Substitutions in a minibinder against an MmcQ/YjbR family protein

The starting design is a 65-residue minibinder that lays two helices against an MmcQ/YjbR family DNA-binding protein from Bacillota. All structures and binding outcomes here are computed predictions, not laboratory measurements.

Target sequence: MNKKELAAHCLTQTGAREDYPFGPDPLVMKVASKMFALISDEGGFDNIALKCEPETAYLLRQQYAAVKPGYHLNKQHWNTVVMDGTVPDEEIRAMIDHSYALVARKLTRAEKQSLGL

Starting binder sequence: SRRRTLARLRRMDRGRKKYRKKKARLERRIAKAEKAGSAEAAVLKRELSIAMERFIQEWERLGDD

Predicted structure:
Amino acid sequence: MNKKELAAHCLTQTGAREDYPFGPDPLVMKVASKMFALISDEGGFDNIALKCEPETAYLLRQQYAAVKPGYHLNKQHWNTVVMDGTVPDEEIRAMIDHSYALVARKLTRAEKQSLGL
Amino acid sequence: SRRRTLARLRRMDRGRKKYRKKKARLERRIAKAEKAGSAEAAVLKRELSIAMERFIQEWERLGDD
């Protein structure tokens, strides 16, 4: 997947919005005020930083060389997935969905209600 | 609560504005240093990278409140 395809999948999530709080790179995907994905081409490949439980994040890094500790982020809770073709697209989509779910679960009751969650 | 949410959003907005001002200043200095062929360009680029990393981490922390 490229940056455009990654962003398109993120935007299928309820209440997901693009933002550029740090400038044109990274592109931030958020729900309410919370980030669930950061999309960049830093390092020469398109990449996406995604939130994950610490145990699963560590296991994914062991399984895939393209899965790295999250760039600029808490390394226990964030992975960066490099789009070098070695991680299946279906698995990247599942990682996006999981990151969104983790973040959306922690929204306040008011935020969830406002978004229909 | 709604008050806590609004306060958090205001802090995030202030942080973004502060970062964007710092970024703009550094980018102007980087452009000047690059035109001059100055080694200062590399130093300023590292400073901008550090500033961005700090604000990404702060933004994530505030949003995760």

The binder's first helix runs past the target's Ser33 and the loop carrying Pro21 and Phe22. Its second helix meets the same loop, a second target loop at His72 and Leu73, and the target's strand residues Met35, Lys51 and Trp78. This design is the current lead until a variant improves on it.

What does Asp65Asn do at the binder's tail? Predicted affinity stays about the same, and the substitution is not kept. Either residue only grazes the target's Lys34, so the negative charge seems to matter little.

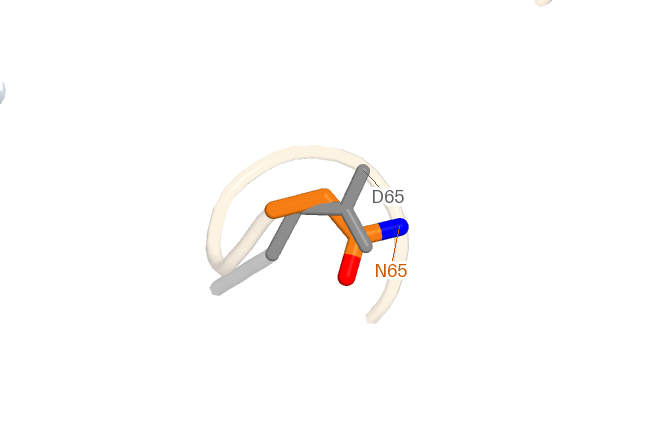
Asp65Asn is shown with the old side chain gray and the new one orange, and no target residue, blue in other close-ups, is near enough to draw. The close-ups each come from a single predicted structure, whose polar contacts are dashed; the description keeps to bonds found in a majority of the models.

How does the binder fare with Arg8Asp in the first helix and Asp65Glu at the tail? It is a poorer predicted binder, and both are dropped. Arg8 makes a hydrogen bond to the target's Ser33 and a salt bridge to its Glu111, whereas the variant cannot be placed reliably. An aspartate might repel Glu111, but the trial does not separate the two substitutions.

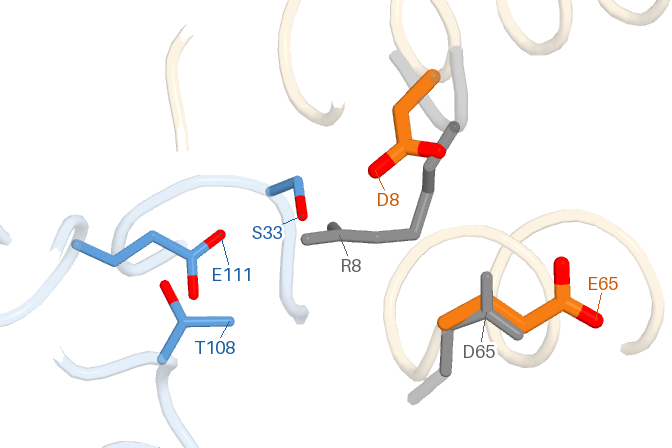
Arg8Asp and Asp65Glu are shown with target residues Ser33, Thr108 and Glu111.

What follows from Leu9Ile in the first helix with Arg54Lys in the second? The modelled interaction is essentially unchanged, so the starting design stays. Position 9 loses a faint touch on the target's Ser33, and neither side chain at 54 has a lasting target contact.

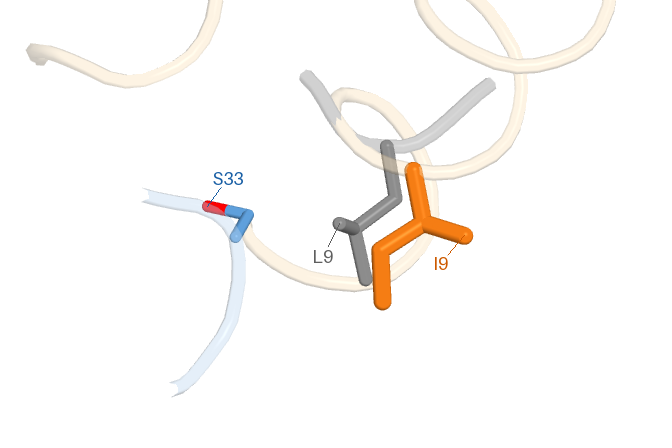
Leu9Ile is shown beside the target's Ser33.

What happens with Trp59Tyr in the second helix? Predicted affinity rises sharply, and this variant becomes the current lead. Like tryptophan, tyrosine rests against the target's Pro21, Phe22 and Met35, but it adds hydrogen bonds to Asp19 and Lys30. A ring tipped with a hydroxyl appears to suit this nonpolar patch with its charged rim. Elsewhere, the binder's Thr5 picks up the target's Glu111.

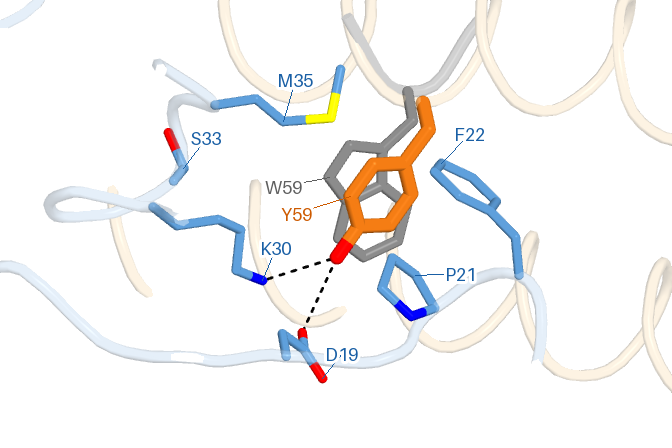
Trp59Tyr is shown among target residues Asp19, Pro21, Phe22, Lys30 and Met35.

How does Tyr19Phe in the first helix compare? The modelled interaction gets weaker, and Tyr19 stays. Both rings lie against the target's Phe22, so the local contact does not explain the result. Farther off, the binder's Lys23 gains hydrogen bonds to the target backbone while its Thr5 and Arg8 let go of the target's Glu111.

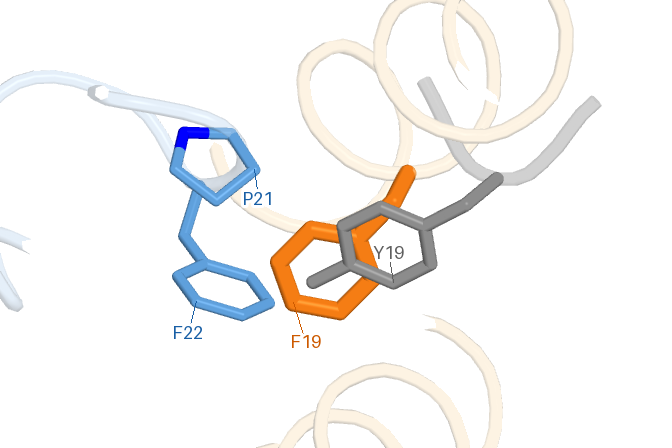
Tyr19Phe is shown with the target's Pro21 and Phe22.

What is the effect of Glu60Tyr in the second helix? Predicted affinity falls, and the substitution is set aside. Glutamate sits against the target's Met35 and Trp78, with a hydrogen bond to Trp78 and a salt bridge to Lys51. Tyrosine instead engages Asp19, Pro21, Val28 and Met35, and the binder shifts. The new contacts apparently fail to make up for those lost.

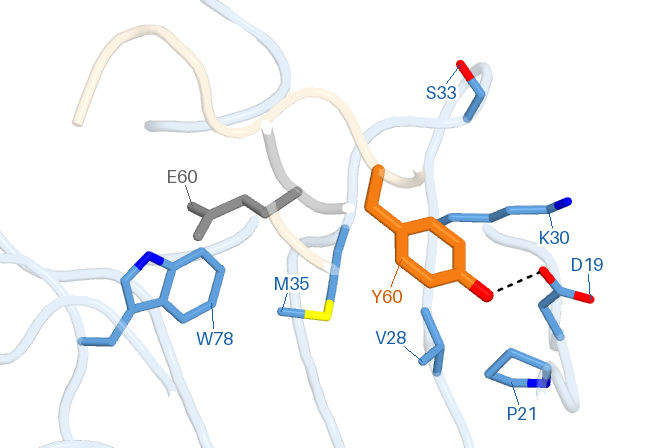
Glu60Tyr is shown with target residues including Asp19, Pro21, Val28, Met35 and Trp78.

What does Arg16Ala do in the first helix? It gives a better predicted binder, which becomes the current lead and retains Tyr59. Arginine forms a salt bridge with the target's Asp19 but also brings positive charge close to its Lys30. Alanine does neither, yet preserves the contact with Pro21, and the binder's Tyr59 now leans on the target's Lys30. Relief of repulsion or crowding plausibly outweighs the lost bridge.

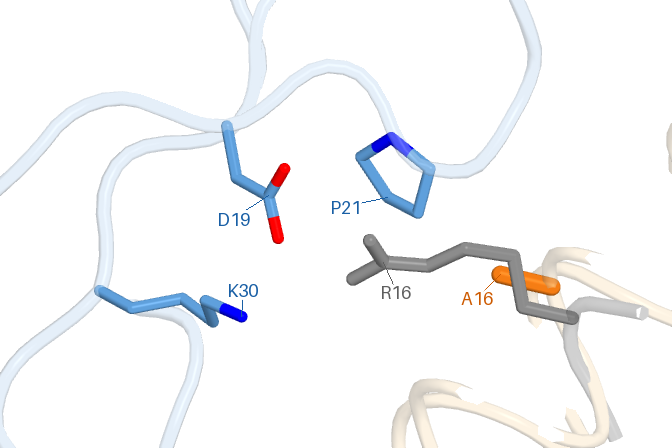
Arg16Ala is shown with the target's Asp19, Pro21 and Lys30.

How does the design respond to Tyr59Leu? The modelled interaction gets weaker, so Tyr59 remains. Leucine still touches the target's Pro21 and Phe22, but loses Met35 and cannot hydrogen-bond to Asp19 or Lys30 through its side chain. As with tryptophan, nonpolar contact alone seems to offer less than tyrosine does.

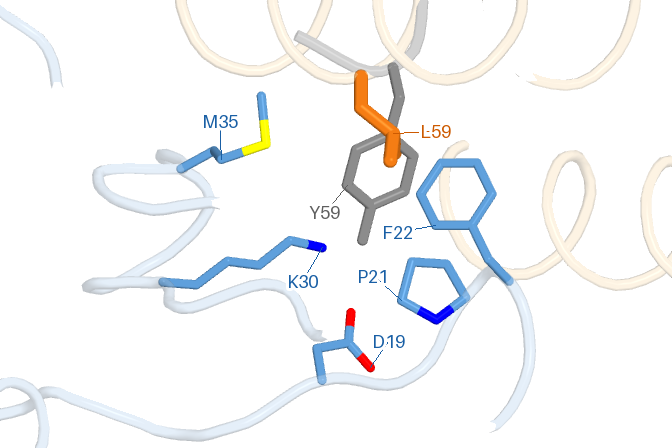
Tyr59Leu is shown among target residues Asp19, Pro21, Phe22, Lys30 and Met35.

What comes of Asp65Gln at the tail? Predicted affinity holds roughly level, and the current lead stands. Aspartate has no persistent partner here and glutamine merely brushes the target's Lys34, as befits a position at the edge of the interface.

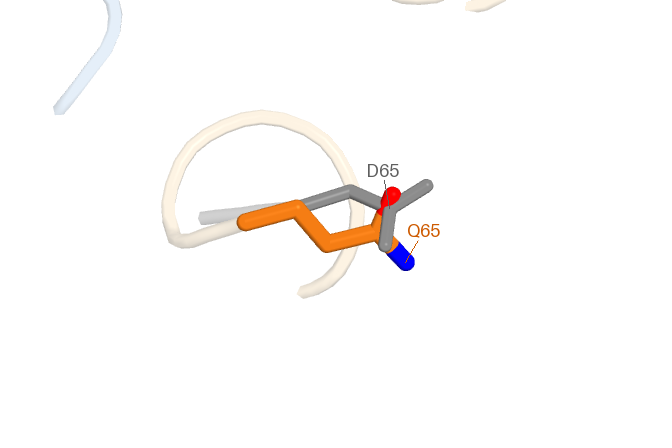
Asp65Gln is shown with no target residue close enough to draw.

Where does Glu60Lys leave the design? It is a much poorer predicted binder, and Glu60 stays. Lysine still lies against the target's Met35 and Trp78, but the salt bridge to Lys51 and the hydrogen bond to Trp78 disappear. Placing a positive charge near Lys51 probably adds to the cost.

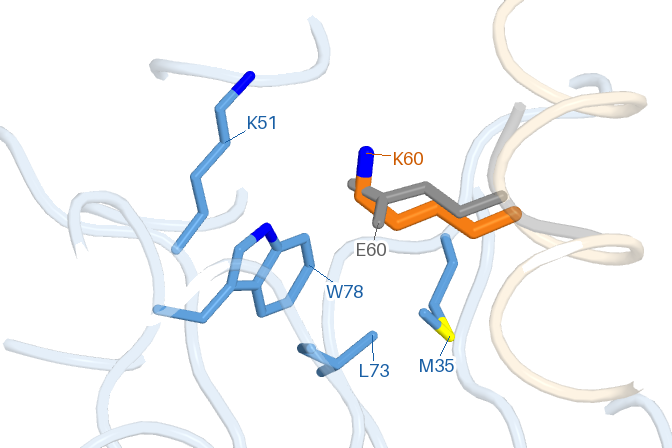
Glu60Lys is shown with the target's Met35, Lys51, Leu73 and Trp78.

What if Tyr19Phe and Asp65Gln are made together? Predicted affinity rises, and both join Ala16 and Tyr59 in the current lead. Phe19 keeps the ring contact with the target's Phe22, and Gln65 just reaches its Lys34. The binder's Arg20 settles against the target's Phe22 and Gly23, and the binder's Lys23 bonds to the Phe22 backbone, while contacts with the target's Glu111 lapse. Much of this also happens with Asp65Gln alone, so the contacts leave the gain unexplained. Neither substitution helps singly, although the earlier Tyr19Phe variant still carries Arg16, which suggests that context matters.

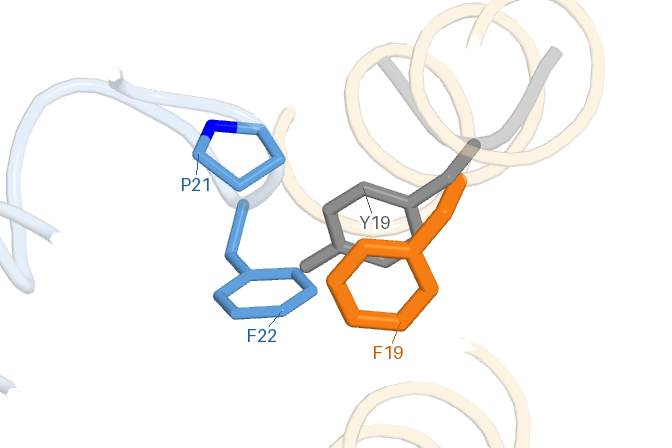
Tyr19Phe is shown beside target residues Pro21 and Phe22.

How does Arg25Lys in the first helix turn out? The modelled interaction is much as before, and Arg25 remains. Both side chains are positive, and neither engages the target consistently.

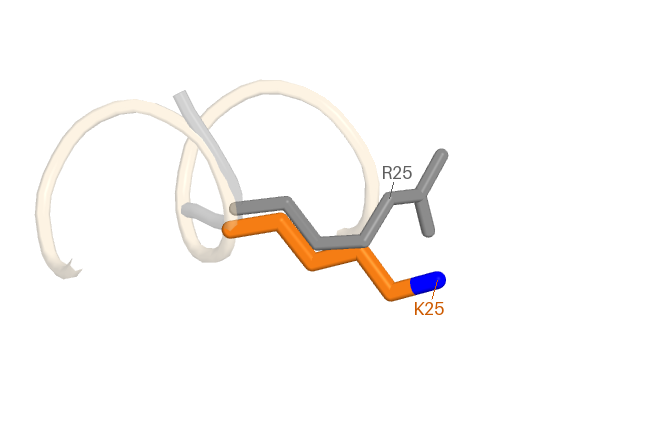
Arg25Lys is shown with no target residue near enough to draw.

What happens with Ile56Glu in the second helix? Predicted affinity falls steeply, and the substitution is discarded. Isoleucine nestles among the target's Phe22, His72 and Leu73, linking the two loops, while the variant has no dependable binding position. Burying a charge in this largely nonpolar spot is the likely penalty.

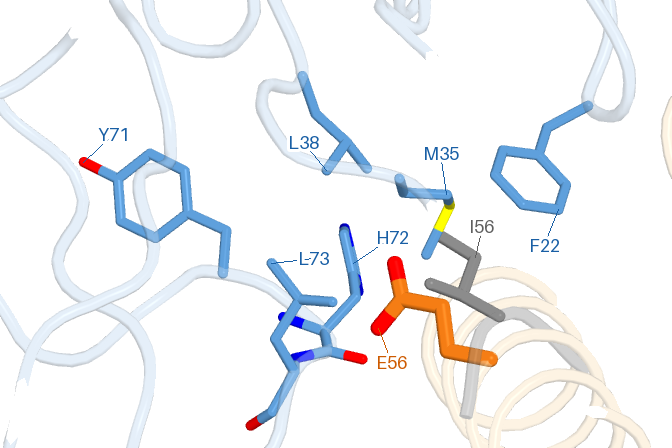
Ile56Glu is laid onto the earlier design's pose, among target residues including Phe22, His72 and Leu73.

What follows from Met12Arg in the first helix? The variant is a comparable predicted binder and is not kept. Methionine only skims the target's Ser33, whereas arginine hydrogen-bonds to that residue's backbone but approaches the positive Lys30. The bond and the repulsion may offset each other.

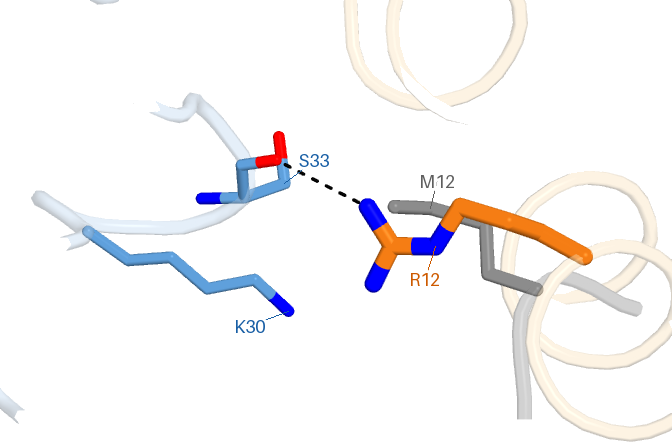
Met12Arg is shown with the target's Lys30 and Ser33.

How does Glu60Asp compare? Predicted affinity hardly moves, so Glu60 is retained. The shorter acid keeps its contacts with the target's Met35 and Trp78, including the hydrogen bond, but loses the salt bridge to Lys51. That bridge therefore looks dispensable, although a new one between the binder's Asp64 and the target's Lys106 may compensate.

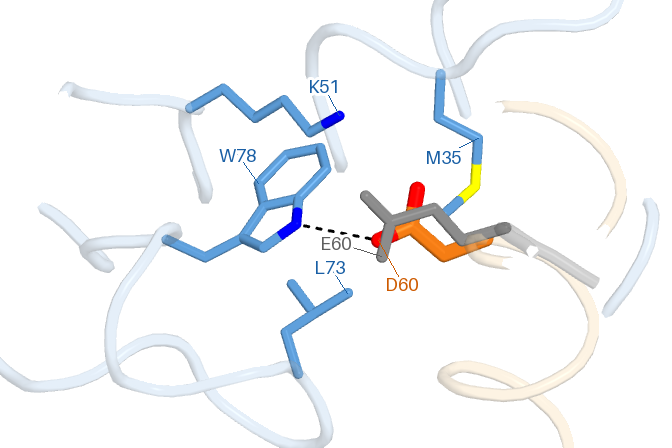
Glu60Asp is shown with the target's Met35, Lys51, Leu73 and Trp78.

What do Leu9Ile in the first helix and Phe55Tyr in the second do together? The modelled interaction stays about as strong, and neither is carried forward. Isoleucine rests on the target's Ala32 and Ser33, where leucine scarcely reaches Ser33, and either ring at 55 meets the target's Phe22. Contacts gained along the first helix may balance others lost at the target's His72 and Leu73.

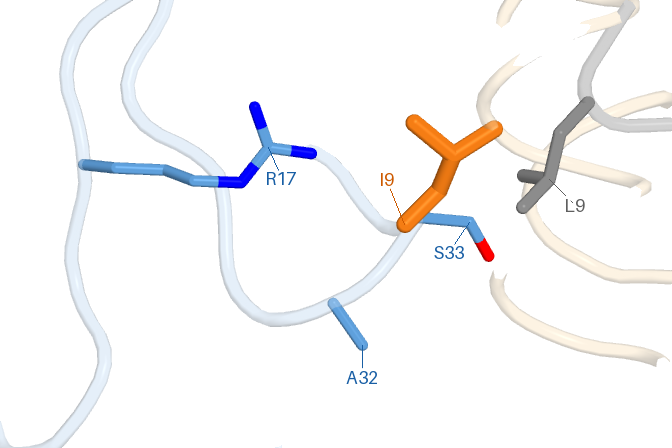
Leu9Ile is shown with target residues Arg17, Ala32 and Ser33.

What is the effect of Glu53Gln in the second helix? Predicted affinity is about the same, and Glu53 stays. Both side chains lie against the target's His72, a contact that apparently needs no charge.

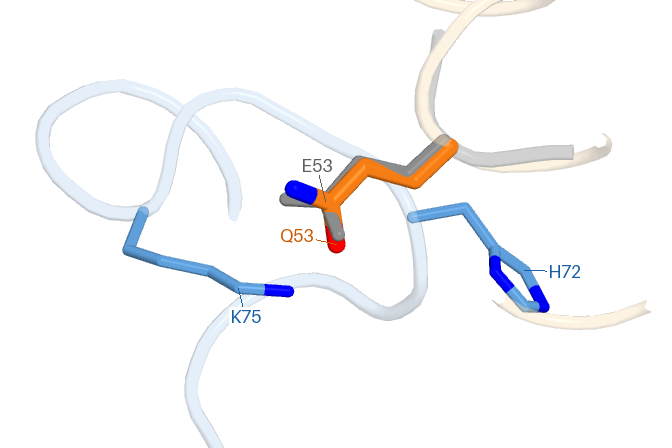
Glu53Gln is shown with the target's His72 and Lys75.

The best design overall carries Arg16Ala, Tyr19Phe, Trp59Tyr and Asp65Gln. It is a far better predicted binder than the starting design, and its interface is modelled with confidence.

Final binder sequence: SRRRTLARLRRMDRGAKKFRKKKARLERRIAKAEKAGSAEAAVLKRELSIAMERFIQEYERLGDQ

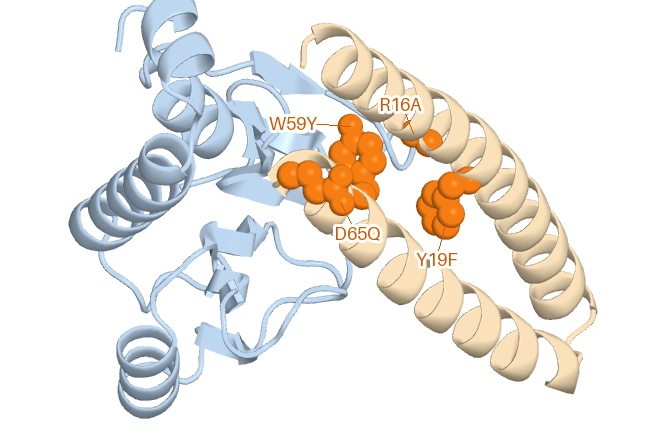
The final complex is shown with the target pale blue, the binder pale orange and the side chains that differ from the start as orange spheres.

Against this target, the predictions favor an interface carried by binder positions 56, 59 and 60. Position 56 suits a nonpolar side chain between the target's two loops. At 59, tyrosine does best, combining ring contact with hydrogen bonding to the target's Lys30. Position 60 suits an acid, either glutamate or aspartate, that can hydrogen-bond to the target's Trp78. On the first helix, the predictions favor a small, uncharged residue at 16 and a ring at 19 against the target's Phe22, with phenylalanine coming out ahead only alongside Ala16 and Gln65. Conservative substitutions at 9, 25, 53, 54 and 55 make little difference. The predictions argue against an acid at 56, leucine or tryptophan at 59, lysine or tyrosine at 60, arginine at 16, and the pairing of Asp8 with Glu65.